# A nanobody against an Hpt domain protein from Dyella

The target is an Hpt domain-containing protein from Dyella sp.

Target sequence: MSPTNVNPASFARSAEVRKIFIRSCEADLRAILHAWEQQDKDDLLKRLHALKGALIVFRAGDAAALCEQFEEDLRKHSLPACEGALLQLDRALRDLIDSYQ

Starting nanobody (VHH), numbered sequentially along the chain: QVQLVETGGGLVQAGGSLRLSCAASGNSVSSYSMGWYRQAPGKQRELVAAIMRGGKTIYADSVQGRFTISRDNAKNAVYLQMNSLTPEDTAVYFCNARDFSLNISGGVEDYWGQGTQVTVSS

Structure prediction before any mutation:
Amino acid sequence: MSPTNVNPASFARSAEVRKIFIRSCEADLRAILHAWEQQDKDDLLKRLHALKGALIVFRAGDAAALCEQFEEDLRKHSLPACEGALLQLDRALRDLIDSYQ
Amino acid sequence: QVQLVETGGGLVQAGGSLRLSCAASGNSVSSYSMGWYRQAPGKQRELVAAIMRGGKTIYADSVQGRFTISRDNAKNAVYLQMNSLTPEDTAVYFCNARDFSLNISGGVEDYWGQGTQVTVSS
Repeated sequence: MSPTNVNPASFARSAEVRKIFIRSCEADLRAILHAWEQQDKDDLLKRLHALKGALIVFRAGDAAALCEQFEEDLRKHSLPACEGALLQLDRALRDLIDSYQ
Repeated sequence: QVQLVETGGGLVQAGGSLRLSCAASGNSVSSYSMGWYRQAPGKQRELVAAIMRGGKTIYADSVQGRFTISRDNAKNAVYLQMNSLTPEDTAVYFCNARDFSLNISGGVEDYWGQGTQVTVSS
């Protein structure tokens, strides 16, 4: 009798990795929204840079590009002018989070 | 579920003042960011003013110093006082309630009113 072709522990580890990534994305989104509510441009830039790095590692390139765009807007424009970029990123992150559920 | 109804729009002469009101029903909006947006014909809707649930306010550069947003959580309402109006302020003004709370389903939860027309004559 041969062993199974599938490693159950490997499947569990994949689900655990996805769960950790999702929790990290949720935490980052909360921090970004809080920084927006506080109108804290420096904290926004810090949070976006870190989130962008994580999104690249997990191959969420579309969301990473939105982080980059939001960072560029924040450097060039007043906070009210950047609301559109915030909302684009927020939707993309929530869609990403939902796709892993 | 939140329903928003704007009132207070109308015709006003340049240099005049107008106060918009937005009444919310269904749920309390005290934990929401409340905002006023405007849209002139052929233009995209733009943020005019917002008041965060913590009380911080933001204003578009074009209205800074002339417009004041406020909220009255006891009346479940938000207001926009508009002073020193110019014809460039002519637009449909929309109230927005935005819940930034994270949930499993879909993006930022938005509620919009039907809008109220503001017309500033020269």

All structures and outcomes here are computed rather than measured, with each effect judged by comparing predicted interfaces.

## The flanks of CDR3 and the body of CDR2

Round 1 tests G106S in the binder's CDR3. With this mutation, affinity for the target will probably stay put. The backbone of Gly106 forms a hydrogen bond to the target's Asp98, whereas Ser106 only grazes the target's Arg94. The binder's Leu102 also loses its packing against Arg94. These losses carry no clear cost, which suggests that neither contact is essential. The starting design remains the running best.

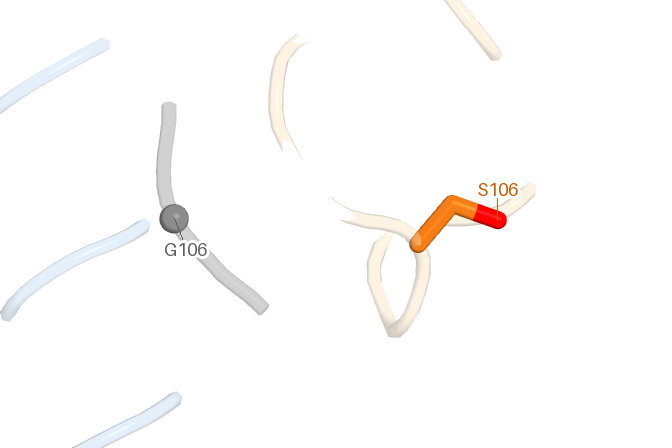
Close-up of G106S with the old binder laid onto the new pose and no target residue near enough to draw; in the close-ups, the old side chain is gray, the new one orange and target residues blue. In every panel, a dashed line is a polar contact in that particular model; a bond that most other predictions lack is treated as absent in the text.

Round 2 makes I58S in CDR2, and this mutation is predicted to strengthen binding. Ile58 rests against the target's Gln39 and Pro80. Ser58 keeps the contact with Pro80 and forms a hydrogen bond to Gln39, a loop residue whose amide has no polar partner in isoleucine. Nearby, the binder's Met52 and Lys56 now pack against Gln39 and its Arg53 against the target's Glu37, although Leu102 loses touch with Arg94. A small polar side chain probably both satisfies the amide and lets CDR2 settle closer. I58S is carried forward.

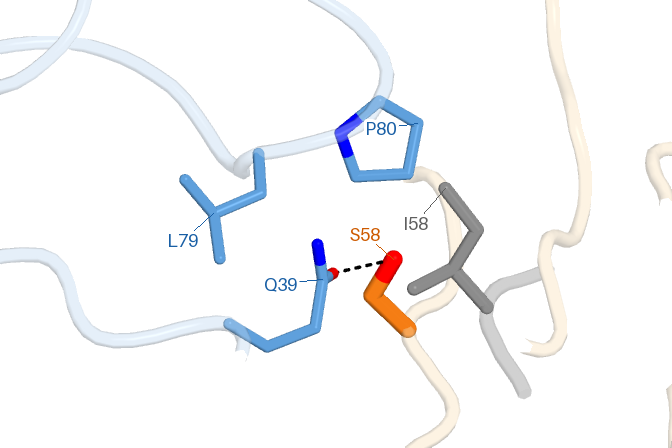
Close-up of I58S with the target's Gln39, Leu79 and Pro80.

Round 3 brings D99A in CDR3. Binding of this variant is expected to increase relative to the running best. Neither Asp99 nor Ala99 holds a steady contact with the target, so the effect appears to be indirect. The target's Glu37 gains hydrogen bonds from the binder's Ser33 and from the backbone of its Arg53 and Gly54. Removing a negative charge may ease the approach to this acidic surface, or it may let the binder's loops rearrange. D99A joins I58S in the running best.

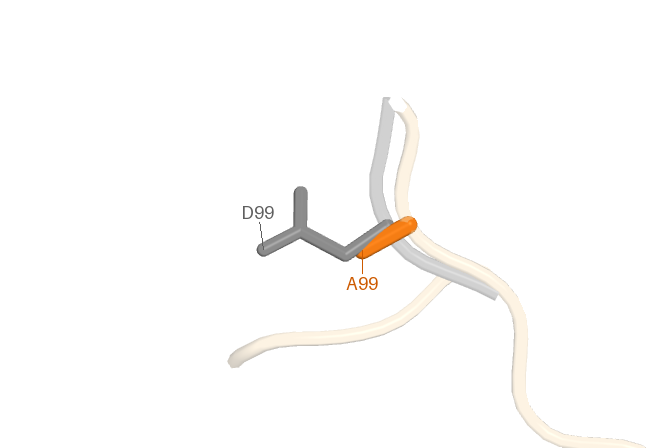
Close-up of D99A, with no target residue near enough to draw.

Round 4 introduces M52R in CDR2, and affinity will probably fall sharply. Met52 packs against the target's Glu37 and Gln39, while Arg52 only brushes these residues and Trp36. The hydrogen bonds from the binder's Ser33 and Gly54 to Glu37 disappear, as does the packing of framework Leu47 on the target's Glu83. New CDR3 contacts with the target's Leu33 and Leu87 do not compensate. An arginine beside a glutamate looks attractive, but no salt bridge forms, and the site seems to depend on the particular fit of methionine. Met52 stays.

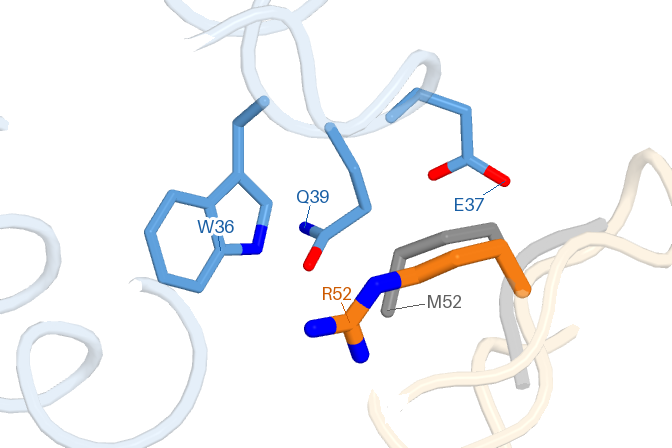
Close-up of M52R with the target's Trp36, Glu37 and Gln39.

In round 5, the CDR2 mutation Y59F is predicted to leave binding unchanged. Tyr59 lies at the fringe of the interface, in faint contact with the target's Ser78 and Pro80. Phe59 makes a hydrogen bond to Ser78 through its backbone, with no evident benefit. The tyrosine hydroxyl therefore seems to contribute little, and the running best keeps Tyr59.

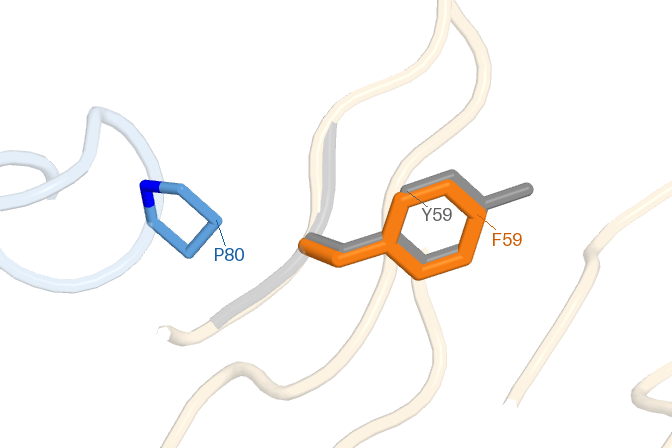
Close-up of Y59F with the target's Pro80.

Round 6 tries S105V in CDR3, and binding is expected to stay level with the running best. Ser105 only skims the target's Asp98, and Val105 has no lasting contact at all. A hydrophobic side chain helps mainly when it has a surface to bury itself against, and valine apparently finds none here. The mutation is not kept.

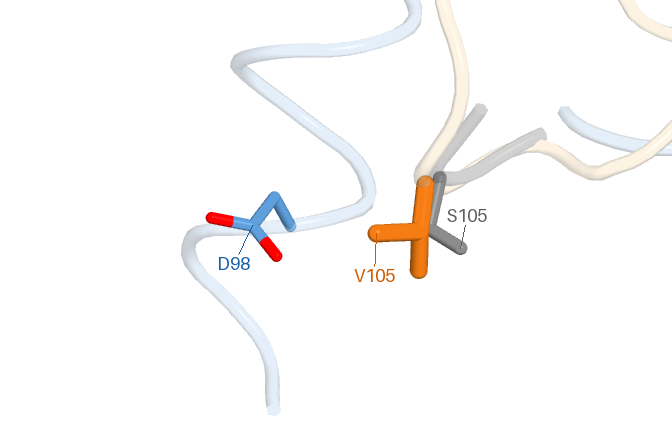
Close-up of S105V with the target's Asp98.

## The CDR2 turn and the middle of CDR3

Round 7 places G54Y in the CDR2 turn, and affinity will probably hold steady. Gly54 binds the target's Glu37 through a backbone hydrogen bond. Tyr54 packs against that glutamate instead, and the bond from the binder's Ser33 to Glu37 is lost. The added packing may roughly offset the missing hydrogen bonds. There is evidently room for a large ring, but no gain from it, so Gly54 remains.

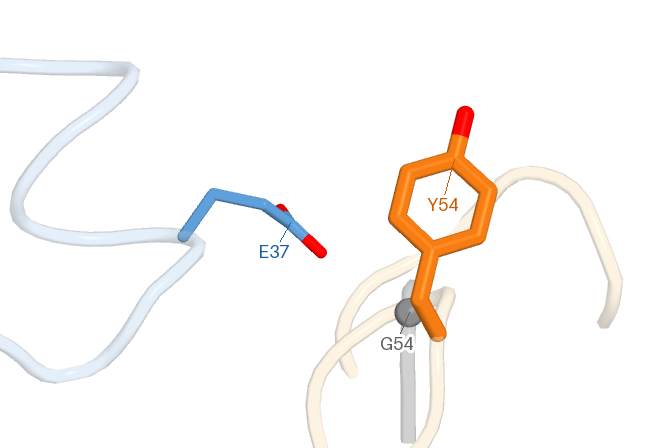
Close-up of G54Y with the target's Glu37.

Round 8 tests G54H at the same position, and it is predicted to weaken binding greatly. His54 gives up the backbone bond to Glu37 and makes only glancing contact with the target's Glu37 and Gln39. In CDR3, Gly106 gains a backbone hydrogen bond to the target's Arg94. Bulk cannot be the whole explanation, since the larger tyrosine is tolerated. Histidine may suffer because it neither keeps the bond nor replaces it with packing, though the contacts hardly explain so large a drop. The running best is unchanged.

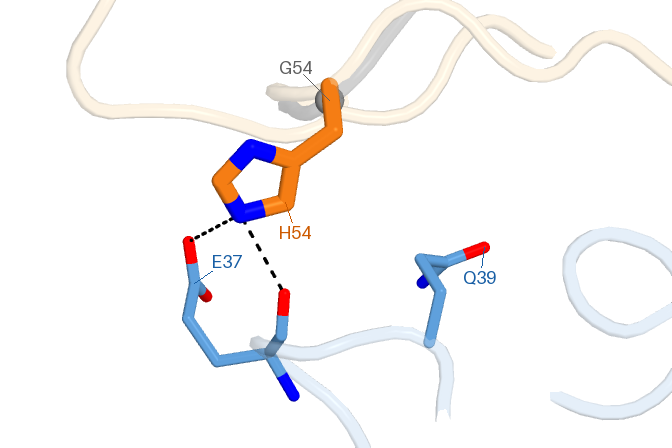
Close-up of G54H, with the old binder laid onto the new pose, showing the target's Glu37 and Gln39.

Round 9 makes F100H in CDR3, and binding is expected to decrease relative to the running best. Phe100 lies across the target's Leu33, Leu86, Leu87 and Asp90, a largely hydrophobic patch on its helices. His100 still packs on Leu33 and Asp90 and adds a hydrogen bond to the aspartate, but it lets go of Leu86 and Leu87. The binder's Asn103 also loses its backbone bond to the target's Arg94. A polar bond at the edge of the patch seems a poor trade for covering the leucines, and Phe100 is retained.

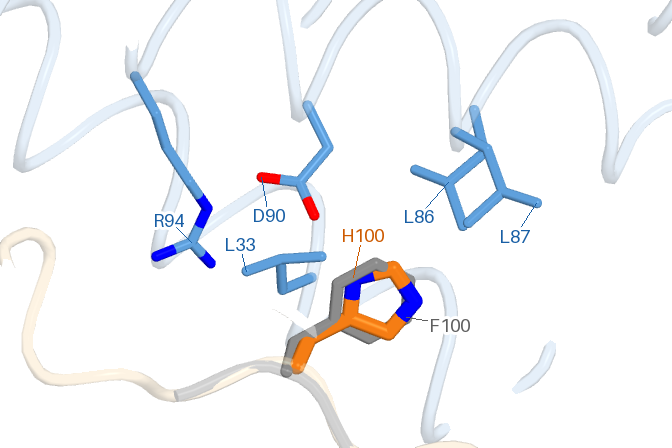
Close-up of F100H with the target's Leu33, Leu86, Leu87, Asp90 and Arg94.

Round 10 returns to the CDR2 turn with G54T, for which affinity will probably stay about the same. Thr54 preserves glycine's backbone hydrogen bond to the target's Glu37, adds a bond to that residue's backbone and packs against it. More contacts need not mean a better design, perhaps because polar groups must shed water to make them. Taken together, the variants at position 54 suggest that the turn needs to stay engaged with Glu37, by either bonding or packing. The running best keeps glycine.

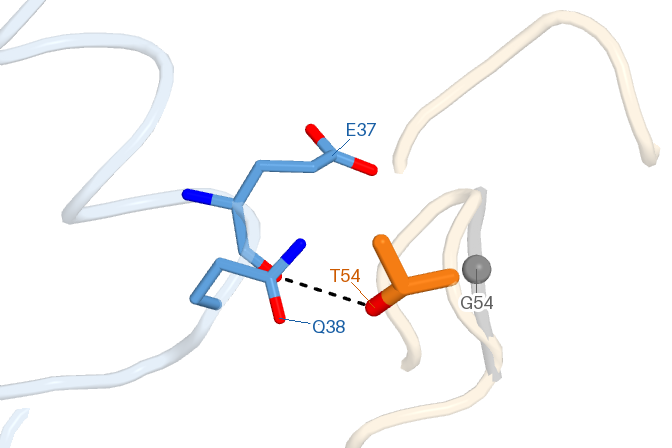
Close-up of G54T with the target's Glu37 and Gln38.

## CDR3 against the target's helices

In round 11, R98K at the base of CDR3 is predicted to strengthen binding. The binder's Arg98 forms a salt bridge with the target's Glu83 and packs on its Leu87. Lys98 retains both interactions and also packs against Glu83, while farther along the loop Gly106 gains a backbone hydrogen bond to the target's Arg94. That bond also appears with G54H, so it is no guarantee of improvement. More likely, the slimmer lysine fits this spot more closely while supplying the same positive charge. R98K is carried forward alongside I58S and D99A.

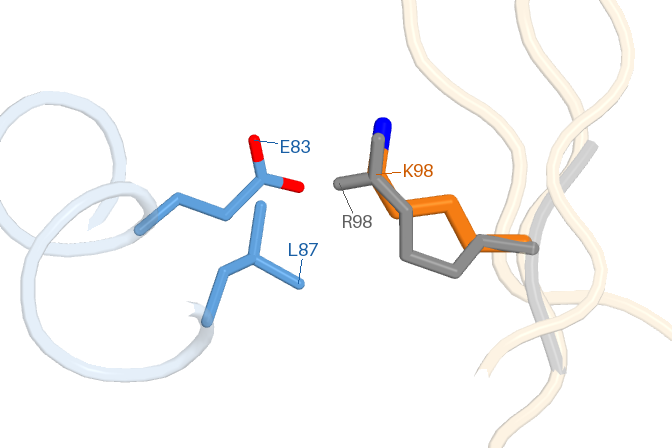
Close-up of R98K with the target's Glu83 and Leu87.

Round 12 introduces G107P in CDR3, and binding is expected to fall far below that of the running best. Gly107 has only a light touch on the target's Arg94, and Pro107 has no stable contact. So small a change in contacts does not explain the result. Glycine allows backbone angles that proline's ring forbids, so the mutation may strain the loop that presents the neighboring residues to Arg94. Gly107 stays.

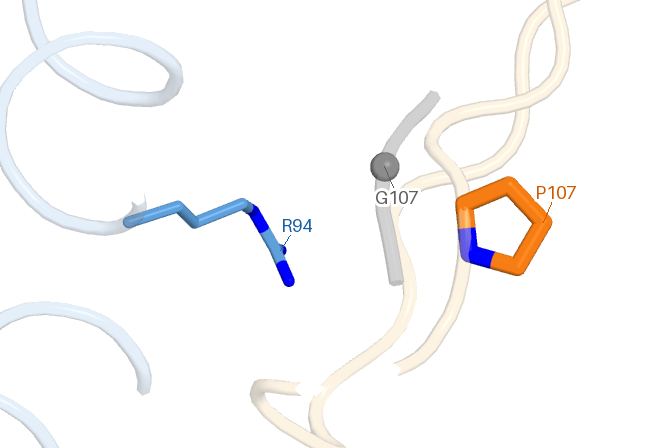
Close-up of G107P with the target's Arg94.

Round 13 tests F100L, and affinity will probably decrease. Where the binder's Phe100 spans the target's Leu33, Leu86, Leu87 and Asp90, Leu100 reaches only Leu33. Leucine is suitably hydrophobic, but its shorter, branched side chain appears unable to cover the patch. The mutation is dropped.

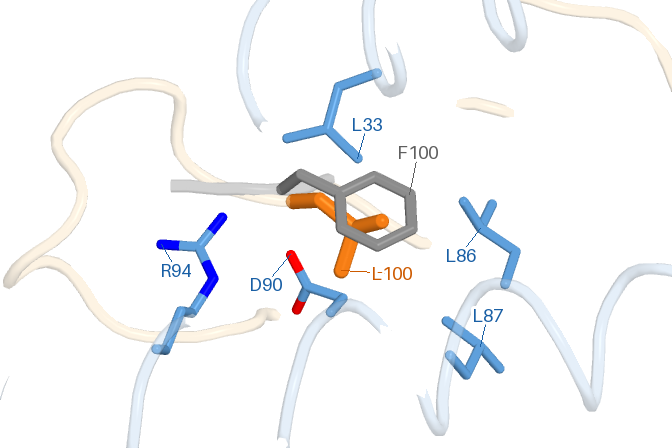
Close-up of F100L with the target's Leu33, Leu86, Leu87, Asp90 and Arg94.

Round 14 tries F100M, which is predicted to weaken binding. Met100 reaches the same target residues as phenylalanine, and the binder's Leu102 even gains packing on the target's Leu33. The identity of the contacts thus does not account for the loss. A broad, rigid ring may bury the patch more fully than a thin, flexible chain can. With the histidine and leucine results, this points to a need for both nonpolar character and a wide, flat face, and Phe100 remains.

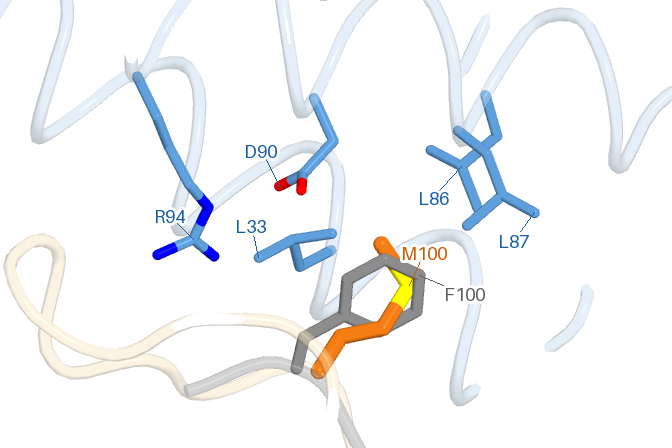
Close-up of F100M with the target's Leu33, Leu86, Leu87, Asp90 and Arg94.

## CDR2 from Met52 to Tyr59

Round 15 makes S58G, and binding is expected to decrease relative to the running best. The binder's Ser58 hydrogen-bonds to the target's Gln39 and packs on Pro80, whereas Gly58 is barely in reach of either. This helps interpret round 2. If removing isoleucine's bulk were all that mattered, glycine should serve as well as serine, so the serine side chain probably contributes in its own right. Ser58 is kept.

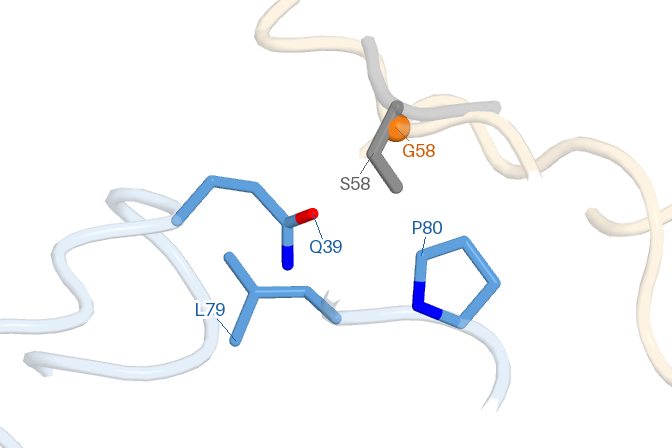
Close-up of S58G with the target's Gln39, Leu79 and Pro80.

Round 16 tests M52L, and affinity will probably drop steeply. Met52 sits against the target's Glu37 and Gln39. Leu52 keeps Gln39 but exchanges Glu37 for Trp36 and Pro80, and the whole binder shifts on the target. In the framework, Tyr37 loses its hydrogen bond to the target's Glu83, and Leu47 comes away from Pro80 and Glu83. The new pose brings the binder's Ser58 to the target's Ser78, Phe100 to Glu83 and Leu102 to Leu33, without making up the loss.

Since both charged arginine and nonpolar leucine fare badly at position 52, methionine's slender, unbranched and neutral side chain seems to help set how the binder sits. The running best keeps Met52.

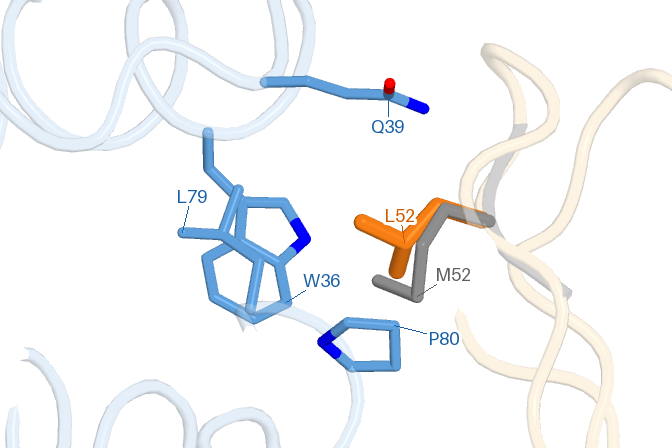
Close-up of M52L, with the old binder laid onto the new pose, showing the target's Trp36, Gln39, Leu79 and Pro80.

In round 17, R53Y is predicted to weaken binding severely. The binder's Arg53 holds the target's Glu37 through a salt bridge, packing and a backbone hydrogen bond. With Tyr53, the modelled complex is too uncertain for its contacts to be interpreted. Tyrosine cannot supply the positive charge, so losing the salt bridge is a plausible cause, though an unconfirmed one. Arg53 stays.

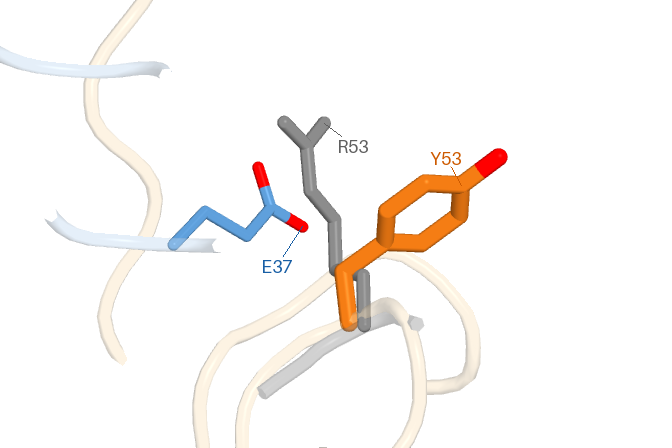
Close-up of R53Y with the target's Glu37.

Round 18 introduces Y59W, and binding is expected to decrease relative to the running best. Like Tyr59, Trp59 only grazes the target's Ser78 and Pro80, and the binder's Asp61 gains a backbone hydrogen bond to Ser78. Nothing in these contacts explains the decline. Because phenylalanine is tolerated here, the larger indole may fit less comfortably within the binder itself. The mutation is not kept.

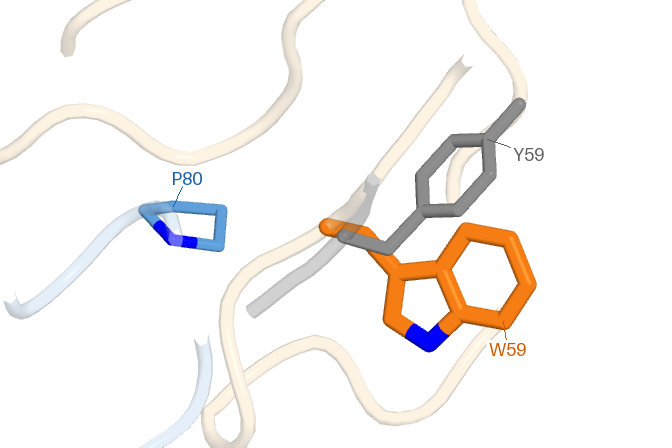
Close-up of Y59W with the target's Pro80.

## The whole interface

The best design overall carries I58S, R98K and D99A. It is predicted to bind far better than the starting nanobody, and its interface is modelled with confidence.

Final sequence: QVQLVETGGGLVQAGGSLRLSCAASGNSVSSYSMGWYRQAPGKQRELVAAIMRGGKTSYADSVQGRFTISRDNAKNAVYLQMNSLTPEDTAVYFCNAKAFSLNISGGVEDYWGQGTQVTVSS

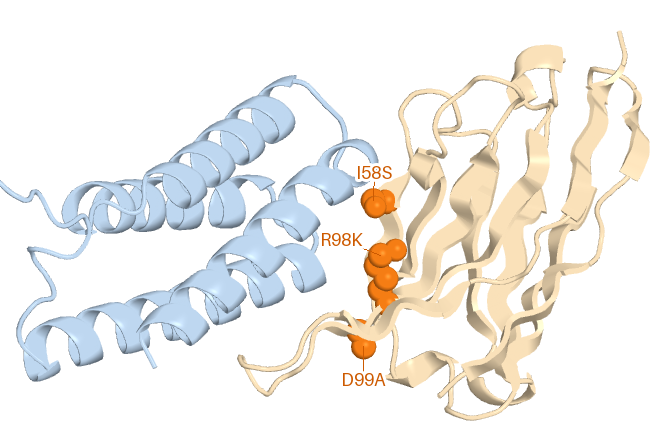
The whole final complex, with the target in pale blue, the binder in pale orange and the side chains that differ from the start as orange spheres.

The predictions favor a binder that covers the target's leucine patch and answers the glutamates on either side with positive charge. In CDR3, Phe100 supplies the broad nonpolar ring for the target's Leu33, Leu86 and Leu87. Lys98 pairs with the target's Glu83, supported by framework Tyr37 and Leu47, whose own roles are untested. Alanine is preferred to aspartate at position 99. The rest of the loop meets the target's Arg30 and Arg94 largely through its backbone, with Ile104 packing on Glu26, Arg30 and Ile97.

In CDR2, the predictions favor Arg53 against the target's Glu37, an unbranched Met52 against Glu37 and Gln39, and a small hydrogen-bonding Ser58 beside Gln39 and Pro80. Glycine, threonine and tyrosine are about equal at position 54, and the changes tried at 105 and 106 make little difference. The predictions argue against smaller, more polar or more flexible replacements for Phe100, and against glycine at 58 or tryptophan at 59. They argue most strongly against arginine or leucine at 52, tyrosine at 53, histidine at 54 and proline at 107.